# A minibinder on the sheet edge of cyanobacterial GspH

The target is general secretion pathway protein GspH, a pilin-like protein from Cyanobacteriota.

Target sequence: MTTIPAIYLRSFLKLPQTRGLNPGSLFFLFALLIINPLSANADQSTMTARQAEARARVSAMNSAQQAYYLQNQAFTNSLQKLGASKISASDSYKYGVNSDSKDISDWSSAKAVYHFGIAIKPGFKNYVGGVFLVPKTWQGETKIATASILCEASKPDVMPAMPTYRDGTVRCGAGTTEIKLPIAK

Starting binder, 66 residues: MKKKLKEFLKKFGKLSPEEEKFLLKKLEKLKNLMKKEQGDSFKFSFYDDDGEKMEYSFKYDKDDDD

A model of the two together, with the target as the first chain:
């Protein structure tokens, strides 16, 4: 169905200058209004699905990074090493990585890694995940473990500040809110 | 500065002109955040459609337009 833009429907709907359209116009107006709400719901449903996909992919990057650290005692910026090639291409998001290492070529001293999900279409929220080295004490022995967080920008189109680890607590950055996804085993 | 980010963005491949303009604006903001948090030398990377890493680096302001 190739429909005329809503702006022309307003002009047609406002044609009280033709008396024969008054009763029929109300029926046509009502039918056209119903179509418009259906279109808006479809757009919202697609945006929600794309954002859920982005959340899941950034969370998966966090999890893969935690597994990689367990095996290698270092973070990586390689999707291949993370076993995460499924995170690539998306119609709505590009994914990125950064760390707190001063030497970008050497992440062996990195204590934090950040994963970004950045929308390329307007109206979408952006995401940043973080994975941090944290001390864990068990039976009197302290070892290095990881903790992760997933943060959503509070408004669409706003760039998310990176999360932080301070005083034993991982927190989302300014202008972002923590998202807790259901734990799948 | 913006020219450098624009050239970096073209490595992403299949972006419409609208998507390119929009993502460029976001990457400029990310660059500014990184300057604040990591200083005058930093890198961030994005993955292309094939999953290959593409890096943007900023080091000293000699090529920057500020």
């Amino acid at each position: 169905m190739t429909t005329i833009p809503a702006i022309y429907l307003r002009s047609f709907l406002k044609l009280p200058q033709t008396r024969g359209l008054n009763p029929g116009s109300l029926f046509f107006l009502f039918a056209l209004l119903i179509i418009n709400p259906l279109s808006a719901n479809a757009d919202q449903s697609t945006m929600t699905a794309r954002q859920a996909e982005a959340r899941a992919r950034v969370s998966a990057m966090n999890s893969a990074q935690q597994a990689y650290y367990l095996q290698n005692q270092a973070f990586t910026n390689s999707l291949q090493k993370l076993g995460a090639s499924k995170i690539s291409a998306s119609d709505s998001y590009k994914y990125g990585v950064n760390s707190d290492s001063k030497d970008i070529s050497d992440w062996s001293s990195a204590k934090a890694v950040y994963h970004f999900g950045i929308a390329i279409k307007p109206g979408f929220k952006n995401y940043v995940g973080g994975v941090f080295l944290v001390p864990k004490t068990w039976q009197g022995e302290t070892k290095i473990a990881t903790a992760s967080i997933l943060c959503e920008a509070s408004k669409p189109d706003v760039m998310p500040a990176m999360p932080t680890y301070r005083d034993g607590t991982v927190r989302c950055g300014a202008g972002t809110t923590e998202i807790k996804l259901p734990i799948a085993k | 500065m913006k020219k450098k980010l624009k050239e970096f963005l073209k490595k992403f491949g299949k972006l419409s002109p609208e998507e390119e303009k929009f993502l460029l604006k976001k990457l400029e903001k990310l660059k500014n955040l990184m300057k604040k948090e990591q200083g005058d030398s930093f890198k961030f990377s994005f993955y292309d459609d094939d999953g290959e890493k593409m890096e943007y680096s900023f080091k000293y302001d000699k090529d920057d337009d500020d």

The target's site comprises a strand running from K94 to S99, an adjacent hydrophobic patch around F116, I118 and I120, and a loop from D157 to M162. The starting binder paired its strand 1 with the target strand and laid its helix 2 across the patch and loop.

None of these binders was made or assayed, and all structures and effects on binding are predictions. Each trial mutated the parent, the best design up to that point.

## The strand pair and its surroundings

Trial 1 was Y47E+E55R. Binder Y47, on strand 1, paired its backbone with target Y95, hydrogen-bonded to the N77 backbone and packed against N77, L79 and Y95 through V97. E55, on strand 2, only grazed target N77. The modelled interface deteriorated sharply, and no reliable pose emerged. Putting a carboxylate in a largely nonpolar aromatic site was the likelier cause, although the two mutations were not separated.

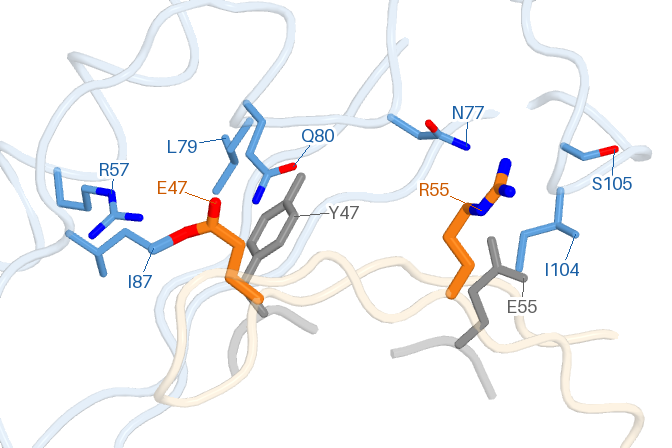
Y47E+E55R near target N77, L79 and I104, with old side chains gray, new ones orange and target residues blue. Only one of the repeated predictions is pictured each time, with dashes for its possible hydrogen bonds; the text goes by what most predictions agree on, which may be fewer bonds.

In trial 2, F46E+D49Q, the phenylalanine on strand 1 had rested on target K94, Y95, G96 and I118, while D49, in the following loop, touched A89 and formed a salt bridge with K94. The result was a large predicted loss. The binder shifted, E46 took over the bridge to K94, and Q49 found no lasting partner. A relocated ion pair apparently could not make up for the lost aromatic packing and loop contacts.

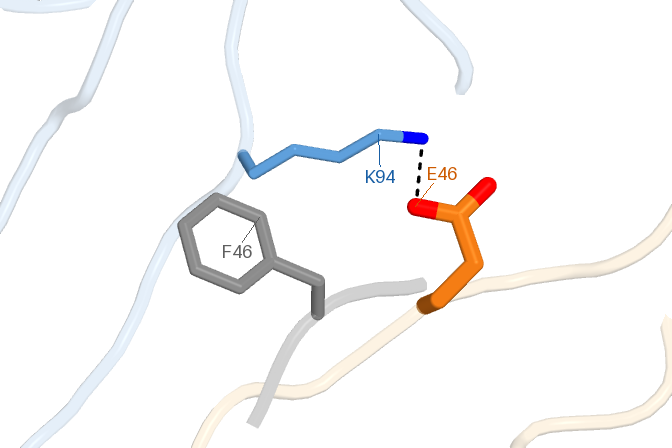
F46E beside target K94, with the parent superposed on the variant's pose.

Trial 3, E19Q+D48L, changed a helix 2 glutamate lying against target I120 and a strand 1 aspartate that scarcely reached target S88. The calculation strongly disfavored the pair and could not place the binder with confidence. Such modest contacts do not explain so large an effect, though both mutations removed a negative charge.

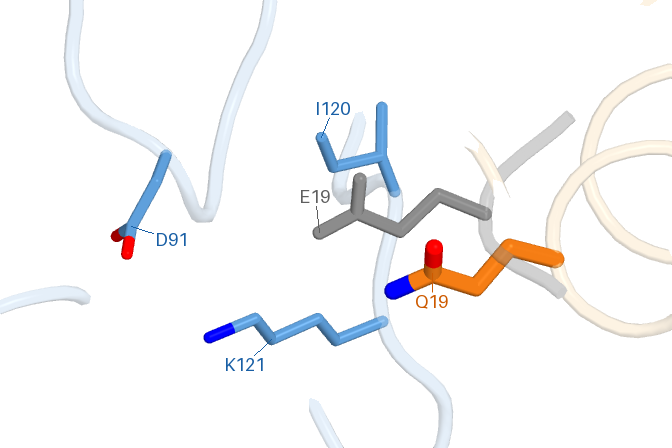
E19Q near target D91, I120 and K121.

## Helix 2 along the hydrophobic patch

Trial 4 made L33I, where the binder's leucine leaned on target M159. The modelled interface was essentially unchanged, and the starting design remained the parent. Isoleucine touched the same methionine, suggesting that this contact was indifferent to where the side chain branched.

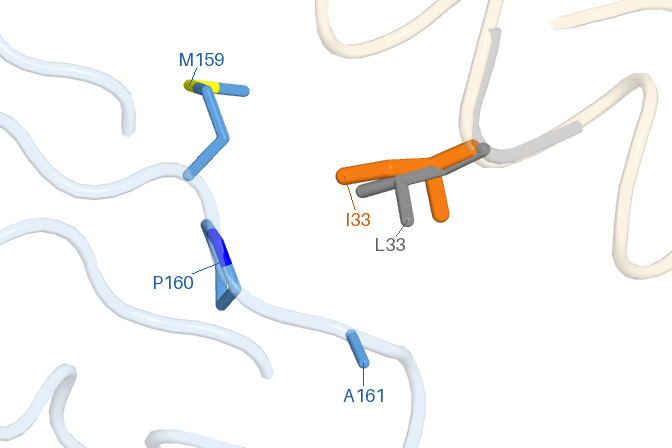
L33I beside target M159, P160 and A161.

Trial 5 combined L23M+L30V. Binder L23 had contacted target I120, and L30 had spanned F116 and M159. This was a predicted loss. M23 reached I118 as well as I120, but V30 no longer touched F116, and binder K29 and L33 came away from M159. Valine, shorter and less suited to a helix, may have left the patch underfilled, though the methionine could have contributed.

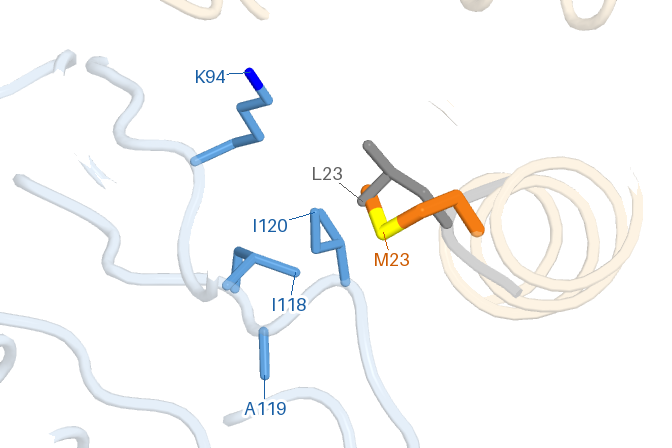
L23M near target K94, I118, A119 and I120.

Trial 6 tested Q38S at the end of helix 2, where the glutamine hydrogen-bonded to the backbone of target S99. The modelled interface deteriorated. S38 made no persistent contact, and a new backbone hydrogen bond from binder K43 to target N98 did not compensate. Serine was probably too short to bridge the gap.

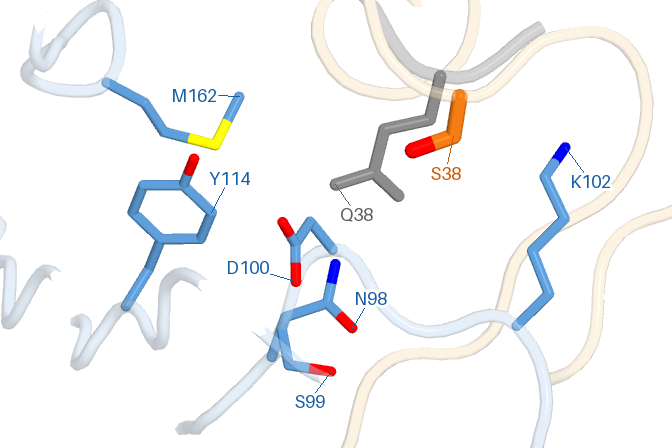
Q38S near target N98, S99, D100 and K102.

## The strand aromatics and the helix beside them

Trial 7, F46Y+Y47E, altered both the binder ring lying over target K94 through G96 and I118, and its neighbor against N77, L79 and V97. A large predicted loss followed, with no dependable pose. Sharing Y47E with trial 1 pointed suspicion at the glutamate, and left open whether position 46 could accept a hydroxyl.

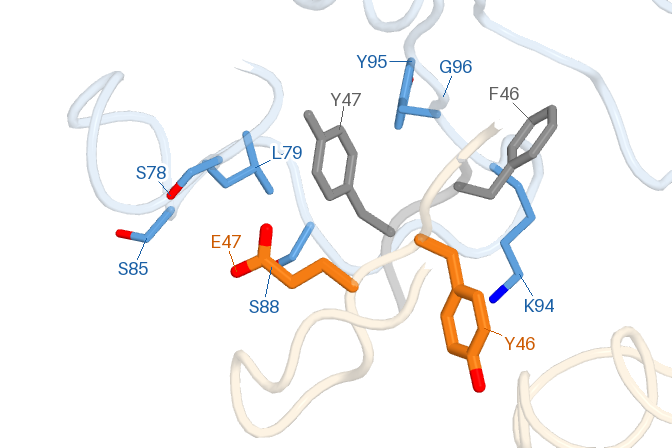
F46Y+Y47E superposed on the parent's pose, near target L79, K94, Y95 and G96.

Trial 8 introduced L30M at the binder leucine that sat on target F116 and M159. The calculation showed no real preference, so leucine stayed. Methionine kept both contacts and added I118, while binder K26 stopped packing on target D157 and binder M34 left N98. Together with trial 5, this suggested that position 30 needed enough length to reach F116, with little to gain beyond that.

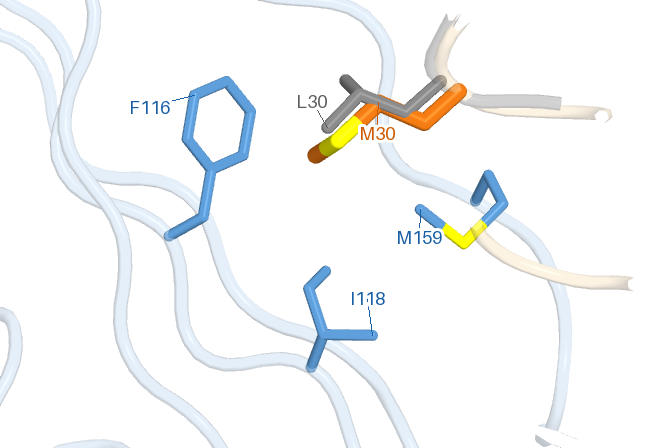
L30M against target F116, I118 and M159.

Trial 9 was M34L+Q38M. Binder M34 had packed against target N98, F116 and M162, and Q38 supplied the hydrogen bond to the S99 backbone. The modelled interface improved, and this variant became the parent. L34 retained N98 and M162 but not F116, M38 lay against D100, and the backbones of binder D48 and G51 gained hydrogen bonds to target S88.

Since serine and methionine both gave up the S99 bond, reach may have mattered more at position 38 than that particular bond. Leucine, being less flexible than methionine, might also have settled the helix, but neither mutation can be credited alone.

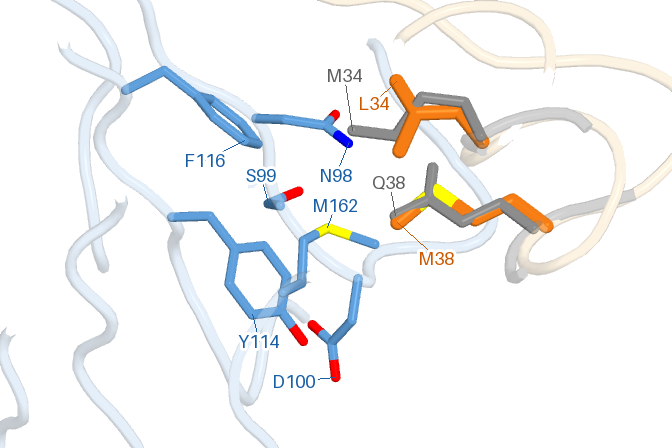
M34L+Q38M among target N98, S99, D100, F116 and M162.

## The hairpin turn and the middle of helix 2

Trial 10, D48Y+G51L, changed residues flanking the binder's hairpin turn. Both hydrogen-bonded through their backbones to target S88, and G51 also to Q80. The pair was heavily disfavored by the calculation, which gave no trustworthy pose. Glycine and aspartate suit tight turns, so bulky replacements may have distorted this one or crowded the target.

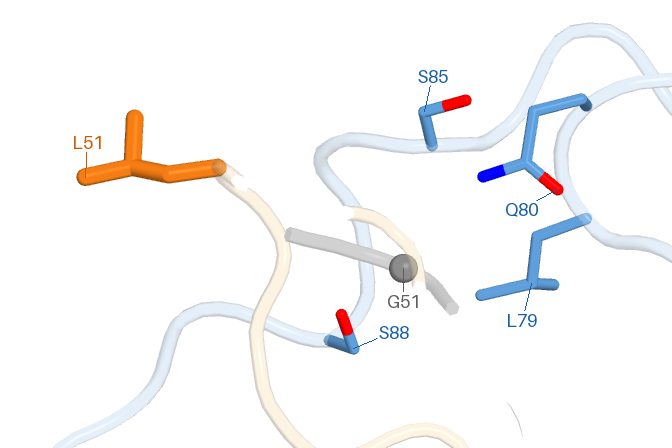
G51L superposed on the parent's pose, near target L79, Q80, S85 and S88.

Trial 11 made K26Q. In the parent, this helix 2 lysine packed against target I118 and D157, hydrogen-bonded to the A119 backbone and formed a salt bridge with D157. The mutation brought a predicted gain and was carried forward with M34L+Q38M. Q26 kept I118 and hydrogen-bonded to the D157 backbone. Binder K29 also bonded to that backbone, and L33 reached target A161. A neutral amide may be cheaper to bury beside a hydrophobic patch than a charge, even one with a salt-bridge partner.

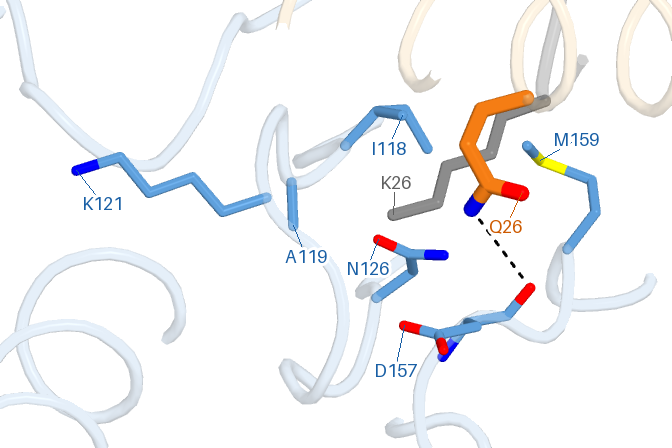
K26Q among target I118, A119, N126, D157 and M159.

## The flanks of the site

In trial 12, F12L+E18S, the helix 1 phenylalanine had rested on target K94, while E18, on helix 2, had no regular partner. There was neither a predicted gain nor a loss, and the parent was kept. L12 made a backbone hydrogen bond to K94, S18 remained free, and binder L15 now touched target I120. The ring at this edge appeared replaceable.

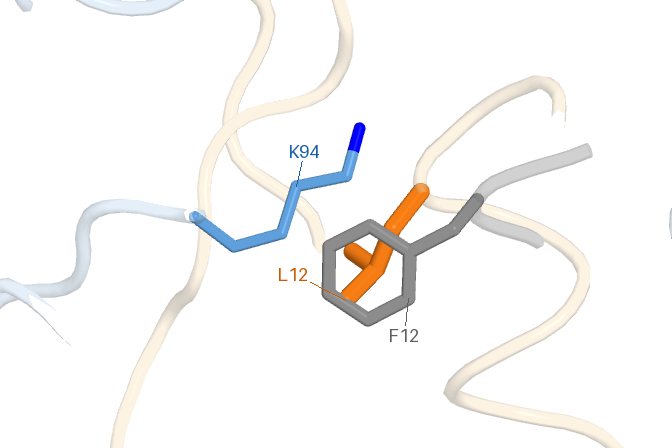
F12L beside target K94.

Trial 13 paired F22V+G51R. Binder F22 had covered target I120, K121, P122 and D157 from helix 2, and the G51 backbone bonded to Q80. The calculation disfavored this variant. V22 reached only I120 and K121, and both R51 and its neighbor E52 lost their bonds to target Q80. New polar contacts, including a salt bridge from binder E19 to target K121, did not make up the difference. Either the smaller cover over the target loop or a disturbed turn could have been responsible.

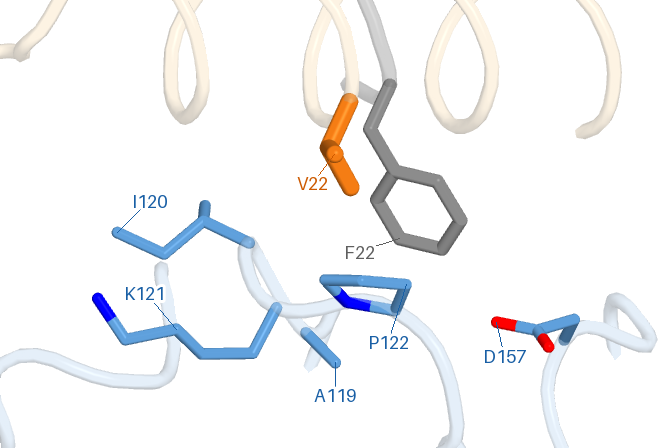
F22V near target I120, K121, P122 and D157.

## The M159 loop and the strand edge

Trial 14 revisited L33I in the current parent, where the leucine touched target A161. The modelled interface held about level, and the mutation was not adopted. I33 packed on M159 instead, as did binder Q26. As in trial 4, the loop seemed to accept either isomer.

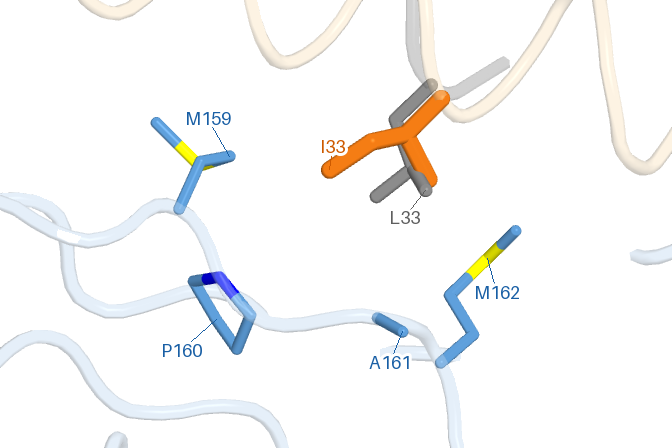
L33I beside the target loop from M159 to M162.

Trial 15, K29S, shortened a helix 2 lysine that hydrogen-bonded to the target D157 backbone and lay against M159. The calculation was indifferent, leaving the parent in place. S29 still touched M159, binder L33 joined it there, and Q26 switched its hydrogen bond from target D157 to N126. Neither bond to the D157 backbone therefore seemed essential.

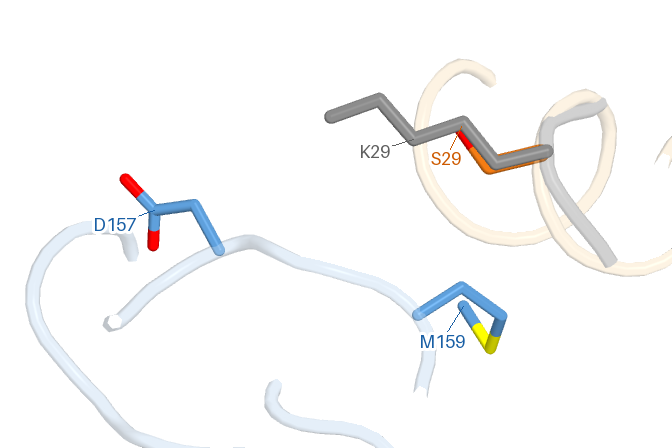
K29S near target D157 and M159.

Trial 16 was F44Y+S45V, on strand 1. Binder F44 only brushed target V97 and N98, while S45 paired with V97 backbone to backbone. No appreciable change was predicted, and the parent stood. Y44 packed on N98, and V45 preserved the pairing while adding contacts with N77, V97 and I104. Valine suits a strand, but its extra packing may have been offset by lost hydrogen bonds, from binder Q26 to target D157 and from binder E52 to target Q80.

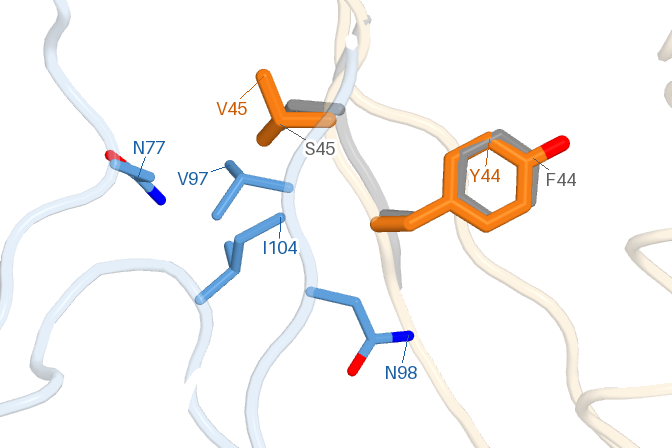
F44Y+S45V against target N77, V97, N98 and I104.

## What the GspH site asks of a binder

The best design was that of trial 11, K26Q+M34L+Q38M, with a confidently modelled interface and a large predicted gain over the start.

Its sequence: MKKKLKEFLKKFGKLSPEEEKFLLKQLEKLKNLLKKEMGDSFKFSFYDDDGEKMEYSFKYDKDDDD

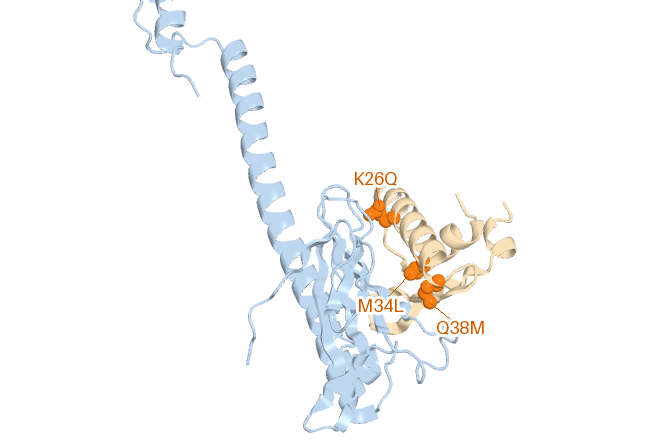
The final complex, with the target pale blue, the binder pale orange and the mutated side chains as orange spheres.

The predictions favor a binder strand that pairs with target Y95 and V97 and carries aromatic side chains, F46 toward I118 and Y47 toward L79. They also favor keeping D48 and G51 at the turn and D49 opposite target K94, although all these positions were changed only in paired mutations.

Along helix 2, they favor a broad ring at 22 over target I120 and P122, neutral glutamine rather than lysine at 26, and leucine or methionine at 30 to reach target F116. Leucine at 34 together with methionine at 38 suited the region around target N98, D100 and M162. Binder positions 12, 18, 29, 33, 44 and 45 tolerated the substitutions tried.

The changes to avoid are those that accompanied predicted losses: glutamate in place of either strand aromatic, bulky residues at the turn, and short side chains at 22, 30 or 38.